# A minibinder against PAE1111 from Pyrobaculum aerophilum

On the uncharacterized protein PAE1111, this 94-residue binder covers a surface built mostly from loops, with a helix at one edge. Glycine-rich segments lie among aromatic, aliphatic and charged side chains.

Target sequence: MEFSVGGVEVVLMRGDITEVEADAIVNAANSYLEHGGGVAGAIVRKGGQVIQEESREWVRKHGPVPVGDVAVTSAGRLKAKYVIHAVGPRCGVEPIEKLAEAVKNALLKAEELGLVSIALPAISTGIFGCPYDAAAEQMATAIREVAPALRSIRRILVVLYGEEAYQKFLEVFKKHLPGGRL

Starting binder: GVPAIENKEAVEKQRKKLIKLLKELGLNVKDVIFDGNTVIVEANGKLIVFKYLGENEELIDKLLEKIAEMALEIVRAGTPIKIHYIEITDEDLN

Predicted starting complex, target first:
Amino acid sequence: MEFSVGGVEVVLMRGDITEVEADAIVNAANSYLEHGGGVAGAIVRKGGQVIQEESREWVRKHGPVPVGDVAVTSAGRLKAKYVIHAVGPRCGVEPIEKLAEAVKNALLKAEELGLVSIALPAISTGIFGCPYDAAAEQMATAIREVAPALRSIRRILVVLYGEEAYQKFLEVFKKHLPGGRL
Amino acid sequence: GVPAIENKEAVEKQRKKLIKLLKELGLNVKDVIFDGNTVIVEANGKLIVFKYLGENEELIDKLLEKIAEMALEIVRAGTPIKIHYIEITDEDLN
Repeated sequence: MEFSVGGVEVVLMRGDITEVEADAIVNAANSYLEHGGGVAGAIVRKGGQVIQEESREWVRKHGPVPVGDVAVTSAGRLKAKYVIHAVGPRCGVEPIEKLAEAVKNALLKAEELGLVSIALPAISTGIFGCPYDAAAEQMATAIREVAPALRSIRRILVVLYGEEAYQKFLEVFKKHLPGGRL
Repeated sequence: GVPAIENKEAVEKQRKKLIKLLKELGLNVKDVIFDGNTVIVEANGKLIVFKYLGENEELIDKLLEKIAEMALEIVRAGTPIKIHYIEITDEDLN
């Protein structure tokens, strides 16, 4: 499913984000950048331990990443130049609007790096406990608000692993983003 | 156990239980995160990252007690090291 937002192509797709080719791959990270399970675990398994090592050095140098903020590492063996570690909220603990903030900051970081494409997973939906529809609303809001300001980024891939997540995101993205097409 | 916990309610129950154990030992707990086989404790200016290498989910209560005990030892040791990485096996729990 494809959308056009402020001249930026937004592609909603099913797949494994660790196998996607993009200039940046976004990780659904915790503040300590300890990549245990879910997307974060998969990124380290597929991309290599260098991602975890650089993540630890980031936290040693800068402290834990605030909720809603991002950190950057190399991408190891992933088909990307960078991993952007975006820290979404834990639903029931931090405010849900921090999810949109995390996505906005990931997009702006990729823009600052002069990148052309970025791949995003569902943020905060795994162990962090946000429902798919709530996460999709926040991510759509972030994309709608930031995409018109992007000049280097031309393509945003939103990569959902499961069919349920994909269908929920599709339903929400059709409501919140202009001109959806197959 | 901690590894491969995908049930949000079970993880939150375990997280709250660990926070309670840590506070009962007198630690100043800033945060506790469960993420896959990884349990992260931030307390008393220390960041302590526990990785459970075992697979026996029936040992979860022993795992939480072991984590709390090791966190207390690290805090009481008072070294200048702020970030600790600890691996725990099923053998460590028996």

At the start, the binder's β-strands lie across target N30, Y32, E34, R56 and R90, while its first helix meets target I127 and G129. All structures and binding effects here come from computation, and none has been measured.

(1) The first mutant combines D31L and V49N. Binder D31, on strand 1, hydrogen-bonds to target Y32 and forms a salt bridge with target R90, while V49, on strand 3, rests against target E34. Predicted affinity decreases sharply, and the starting design remains the current lead. The mutant cannot be placed reliably on the target. Losing the aspartate's polar contacts is a plausible cause, though either change could be responsible.

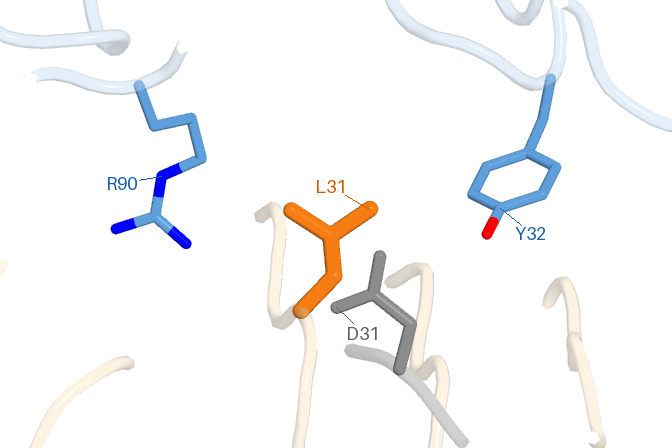
D31L beside target Y32 and R90, with the old side chain in gray, the new one in orange and target residues in blue. Throughout, dashed lines are the polar contacts of just the one model drawn; some don't hold up in repeat predictions, and the text doesn't count them.

(2) E42K is paired with V49I. On strand 2, binder E42 lies against target Y32 and hydrogen-bonds to it; V49 touches target E34. Computed binding goes down steeply, and neither change is kept. The modelled arrangement is too uncertain to assign contacts, but lysine cannot accept a hydrogen bond from a tyrosine hydroxyl as glutamate can, which may contribute.

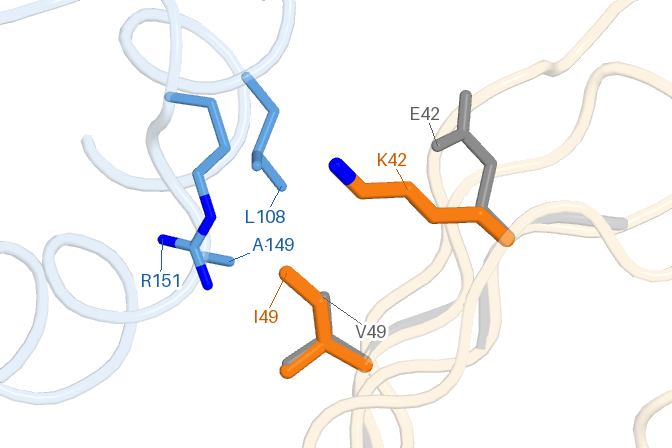
V49I and E42K, with the earlier binder superposed on the mutant's pose and target L108, A149 and R151 drawn.

(3) I5W alters a binder loop residue that only grazes target I127. The change is expected to enhance affinity slightly, and this mutant becomes the current lead. Tryptophan makes equally marginal contact, so the interface offers no clear explanation.

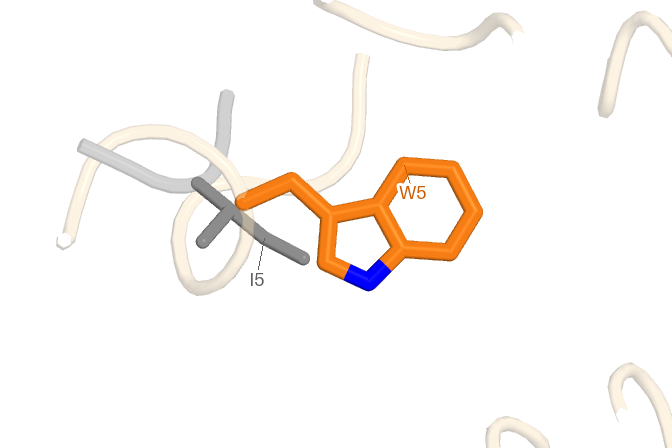
I5W, with no target residue near enough to be drawn.

(4) L47A shortens a strand 3 side chain that leans on target Y32. Predicted affinity increases slightly, and the change is carried forward. Alanine still reaches the tyrosine. Elsewhere, the backbone of binder V32 gains a hydrogen bond to target R90, and target E34 gains a salt bridge with binder K51 and contact with binder Y85, while binder I33, D35 and I40 give up some contacts. The smaller residue probably lets the sheet settle differently.

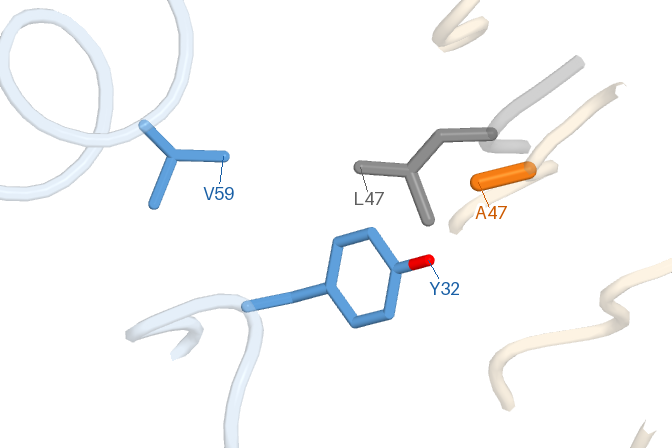
L47A with target Y32 and V59.

(5) K8V, E24D and V49I come together. In helix 1, K8 touches target G129 and E24 has no lasting target contact; V49 meets target E34. Computed binding goes up a little, and all three changes enter the current lead. V8 now touches target I127 as well as G129, and I49 spans target Y32 and E34, although binder I33 leaves that tyrosine. Added nonpolar contact may account for the gain. Since V49I is tolerated here, E42K looks the likelier cause in mutant 2.

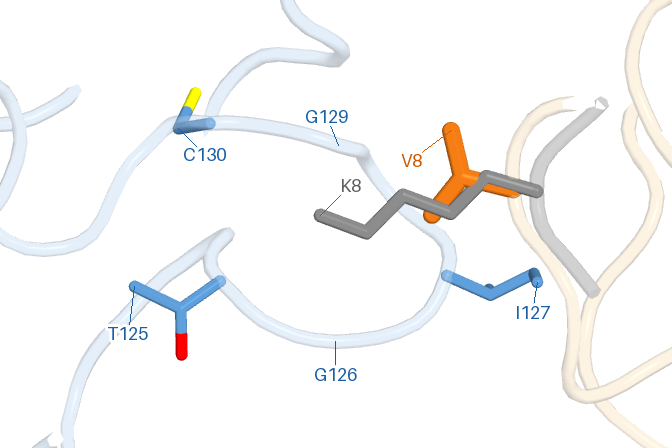
K8V beside target T125, G126, I127, G129 and C130.

(6) A47F and I49Y put aromatic rings on strand 3, where both old residues touch target Y32 and I49 also touches target E34. The pair is expected to reduce affinity greatly and is dropped. Those contacts persist and F47 reaches target P64, but binder K51 and Y85 lose their interactions with target E34. The added bulk may displace the sheet, with each ring's share unknown.

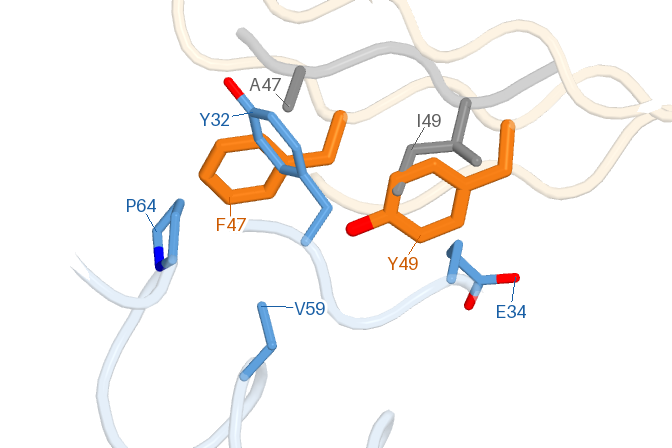
I49Y and A47F among target Y32, E34, V59 and P64.

(7) The next mutant carries T38N and Y85R. On strand 2, T38 brushes target E34 and G36; on strand 4, Y85 lies against target E34 and R56. Predicted affinity is essentially unchanged, so the current lead stands. N38 hydrogen-bonds to the backbone of target E34, and R85 forms a salt bridge with that glutamate as binder K51 loses its own. R85 also sits near the positive target R56, so gains and costs may cancel.

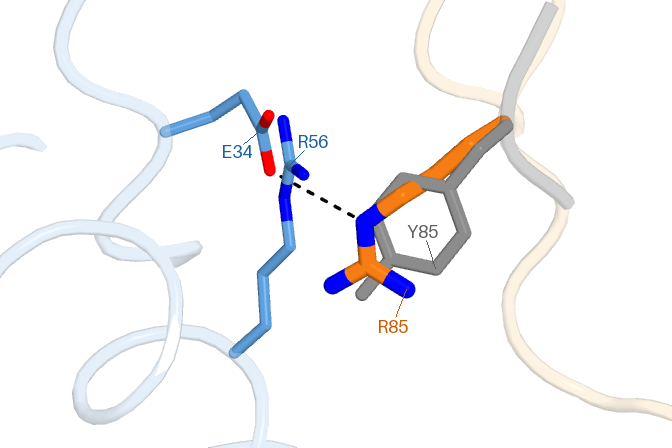
Y85R with target E34 and R56.

(8) V2I accompanies R15E. Loop residue V2 makes no consistent contact with the target, whereas R15, in helix 1, lies near the like charge of target R90. Computed binding goes down, and both changes are set aside. Neither new residue engages the target steadily, so the charge reversal yields no salt bridge. The contacts do not explain the decline.

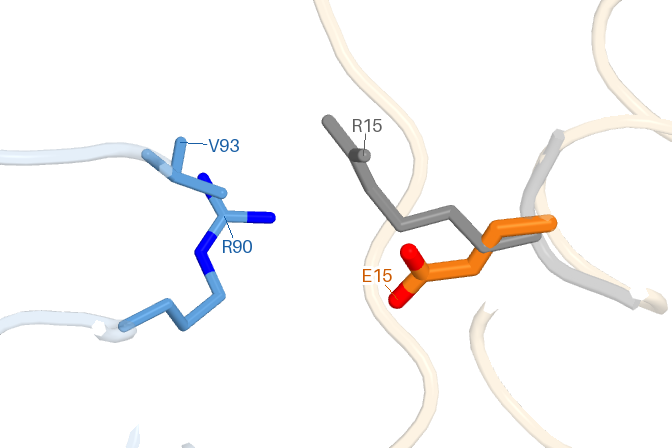
R15E with target R90 and V93.

(9) E42P replaces the binder glutamate that touches and hydrogen-bonds to target Y32. A large decrease in predicted affinity follows, and the glutamate stays. Proline still meets the tyrosine, but the hydrogen bond is gone, as is the contact between binder I49 and that ring. Both this mutant and mutant 2 suggest that the carboxylate matters, although proline, lacking a backbone NH, may also distort the strand.

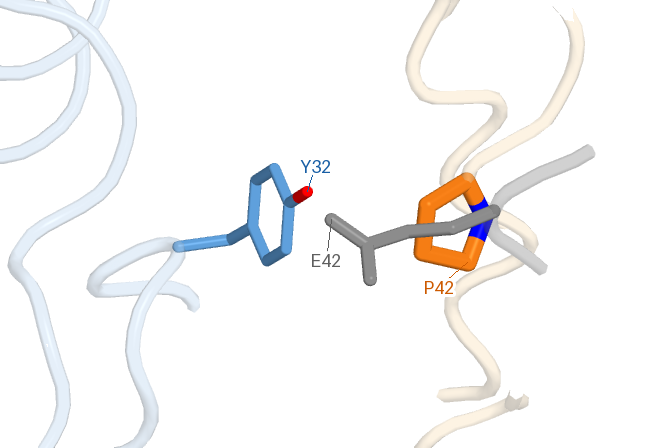
E42P next to target Y32.

(10) D24E restores the starting residue at a position with no stable target contact, and T38V replaces the threonine that skims target E34 and G36. Together they are expected to enhance affinity slightly, giving a new current lead. V38 sits against target E34, binder I33 regains target R90, and binder D35 meets target F128. Valine keeps threonine's branched shape, well suited to a strand, and seems the likelier contributor because E24 still finds no partner on the target.

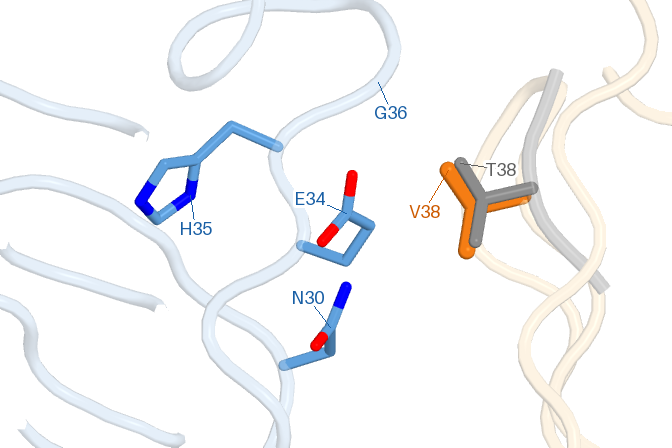
T38V with target N30, E34, H35 and G36.

(11) V11L is combined with K51Q. In helix 1, V11 contacts target I127; on strand 3, K51 forms a salt bridge with target E34 and a hydrogen bond to the backbone of target H35. Predicted affinity decreases, and the mutant is not retained. L11 keeps its contact, but Q51 holds neither partner, and binder V8 slips off target G129. The lost charge pair may be responsible, though the larger leucine could also shift the helix.

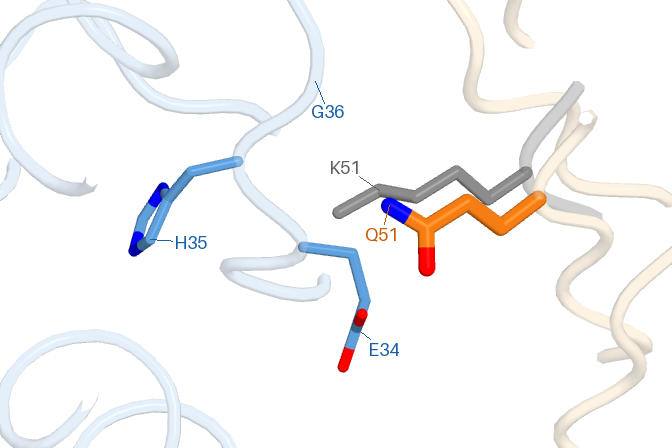
K51Q beside target E34, H35 and G36.

(12) D31K and I49N alter the aspartate paired with target R90, also near target E94, and the isoleucine lying across target Y32 and E34. Computed binding goes down, leaving the current lead in place. N49 retains both neighbours, but K31 puts a positive charge beside target R90, which also loses its hydrogen bond to the backbone of binder V32. Repulsion is a reasonable inference, yet as in mutant 1, its effect cannot be separated from that of asparagine at position 49.

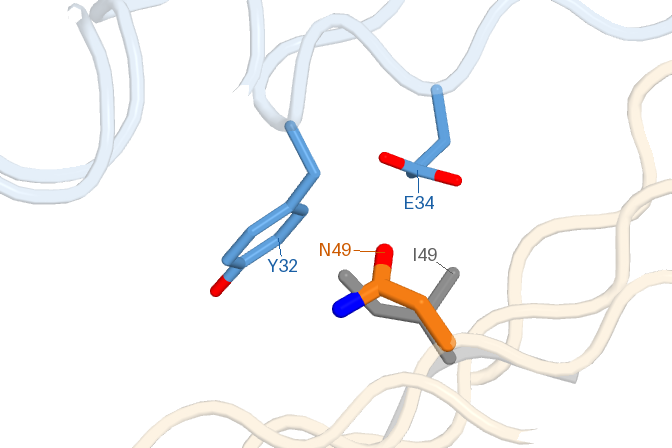
I49N with target Y32 and E34.

(13) W5L and N7D change two binder loop residues at the fringe of target I127. A small increase in predicted affinity makes this mutant the current lead. Both new side chains remain only just in contact with that isoleucine, so the reason is unclear.

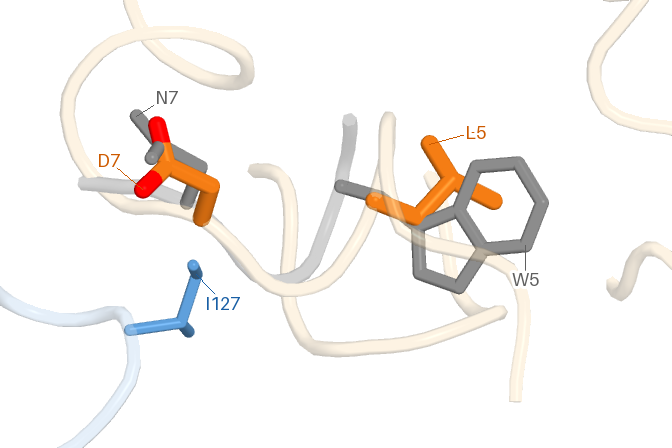
W5L and N7D near target I127.

(14) A47Y enlarges the binder alanine resting on target Y32. It is expected to reduce affinity, and alanine is retained. Y47 touches target Y32 and P64, but binder E42 loses its hydrogen bond to target Y32, and binder V8 and D35 part from target G129 and F128, respectively. Read with mutants 4 and 6, this suggests that bulk here disturbs more useful contacts elsewhere.

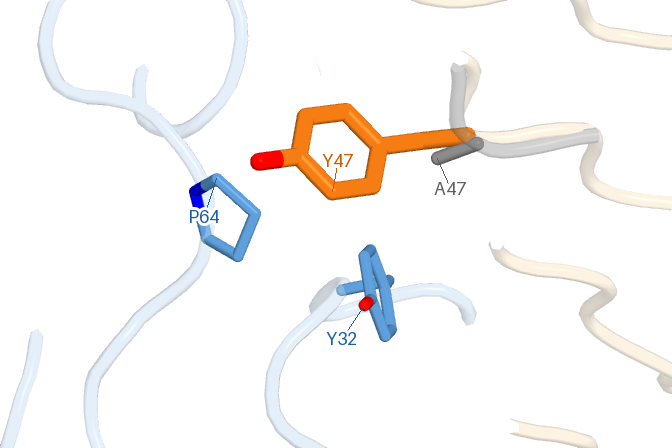
A47Y with target Y32 and P64.

The best design overall is mutant 13, which differs from the start by I5L, N7D, K8V, T38V, L47A and V49I. Each retained step is slight, but together they increase predicted affinity greatly, and the interface is modelled with confidence.

Final binder: GVPALEDVEAVEKQRKKLIKLLKELGLNVKDVIFDGNVVIVEANGKAIIFKYLGENEELIDKLLEKIAEMALEIVRAGTPIKIHYIEITDEDLN

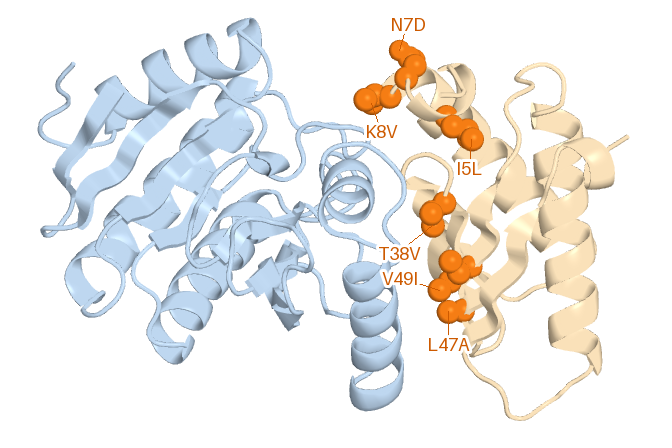
The final complex, with the target pale blue, the binder pale orange and side chains that differ from the start shown as orange spheres.

The predictions favor a binder that surrounds target Y32 without crowding it: a hydrogen-bonding glutamate at binder position 42, a small alanine at 47, and isoleucines at 40 and 49. At target R90, they favor aspartate at binder position 31, supported by the backbone of V32 and the side chain of I33. Target E34 is covered by binder V38, I49 and Y85. Lysine at binder position 51 seems worth keeping, although its salt bridge is not a steady feature of the final model. Binder D35 hydrogen-bonds to target N30, and compact valines at binder positions 8 and 11 suit the loop bearing target I127.

The predictions disfavor proline at binder position 42 and tyrosine at 47. Less certainly, because these changes come in pairs, they also argue against lysine at 42, phenylalanine at 47, asparagine or tyrosine at 49, and losing the negative charge at 31.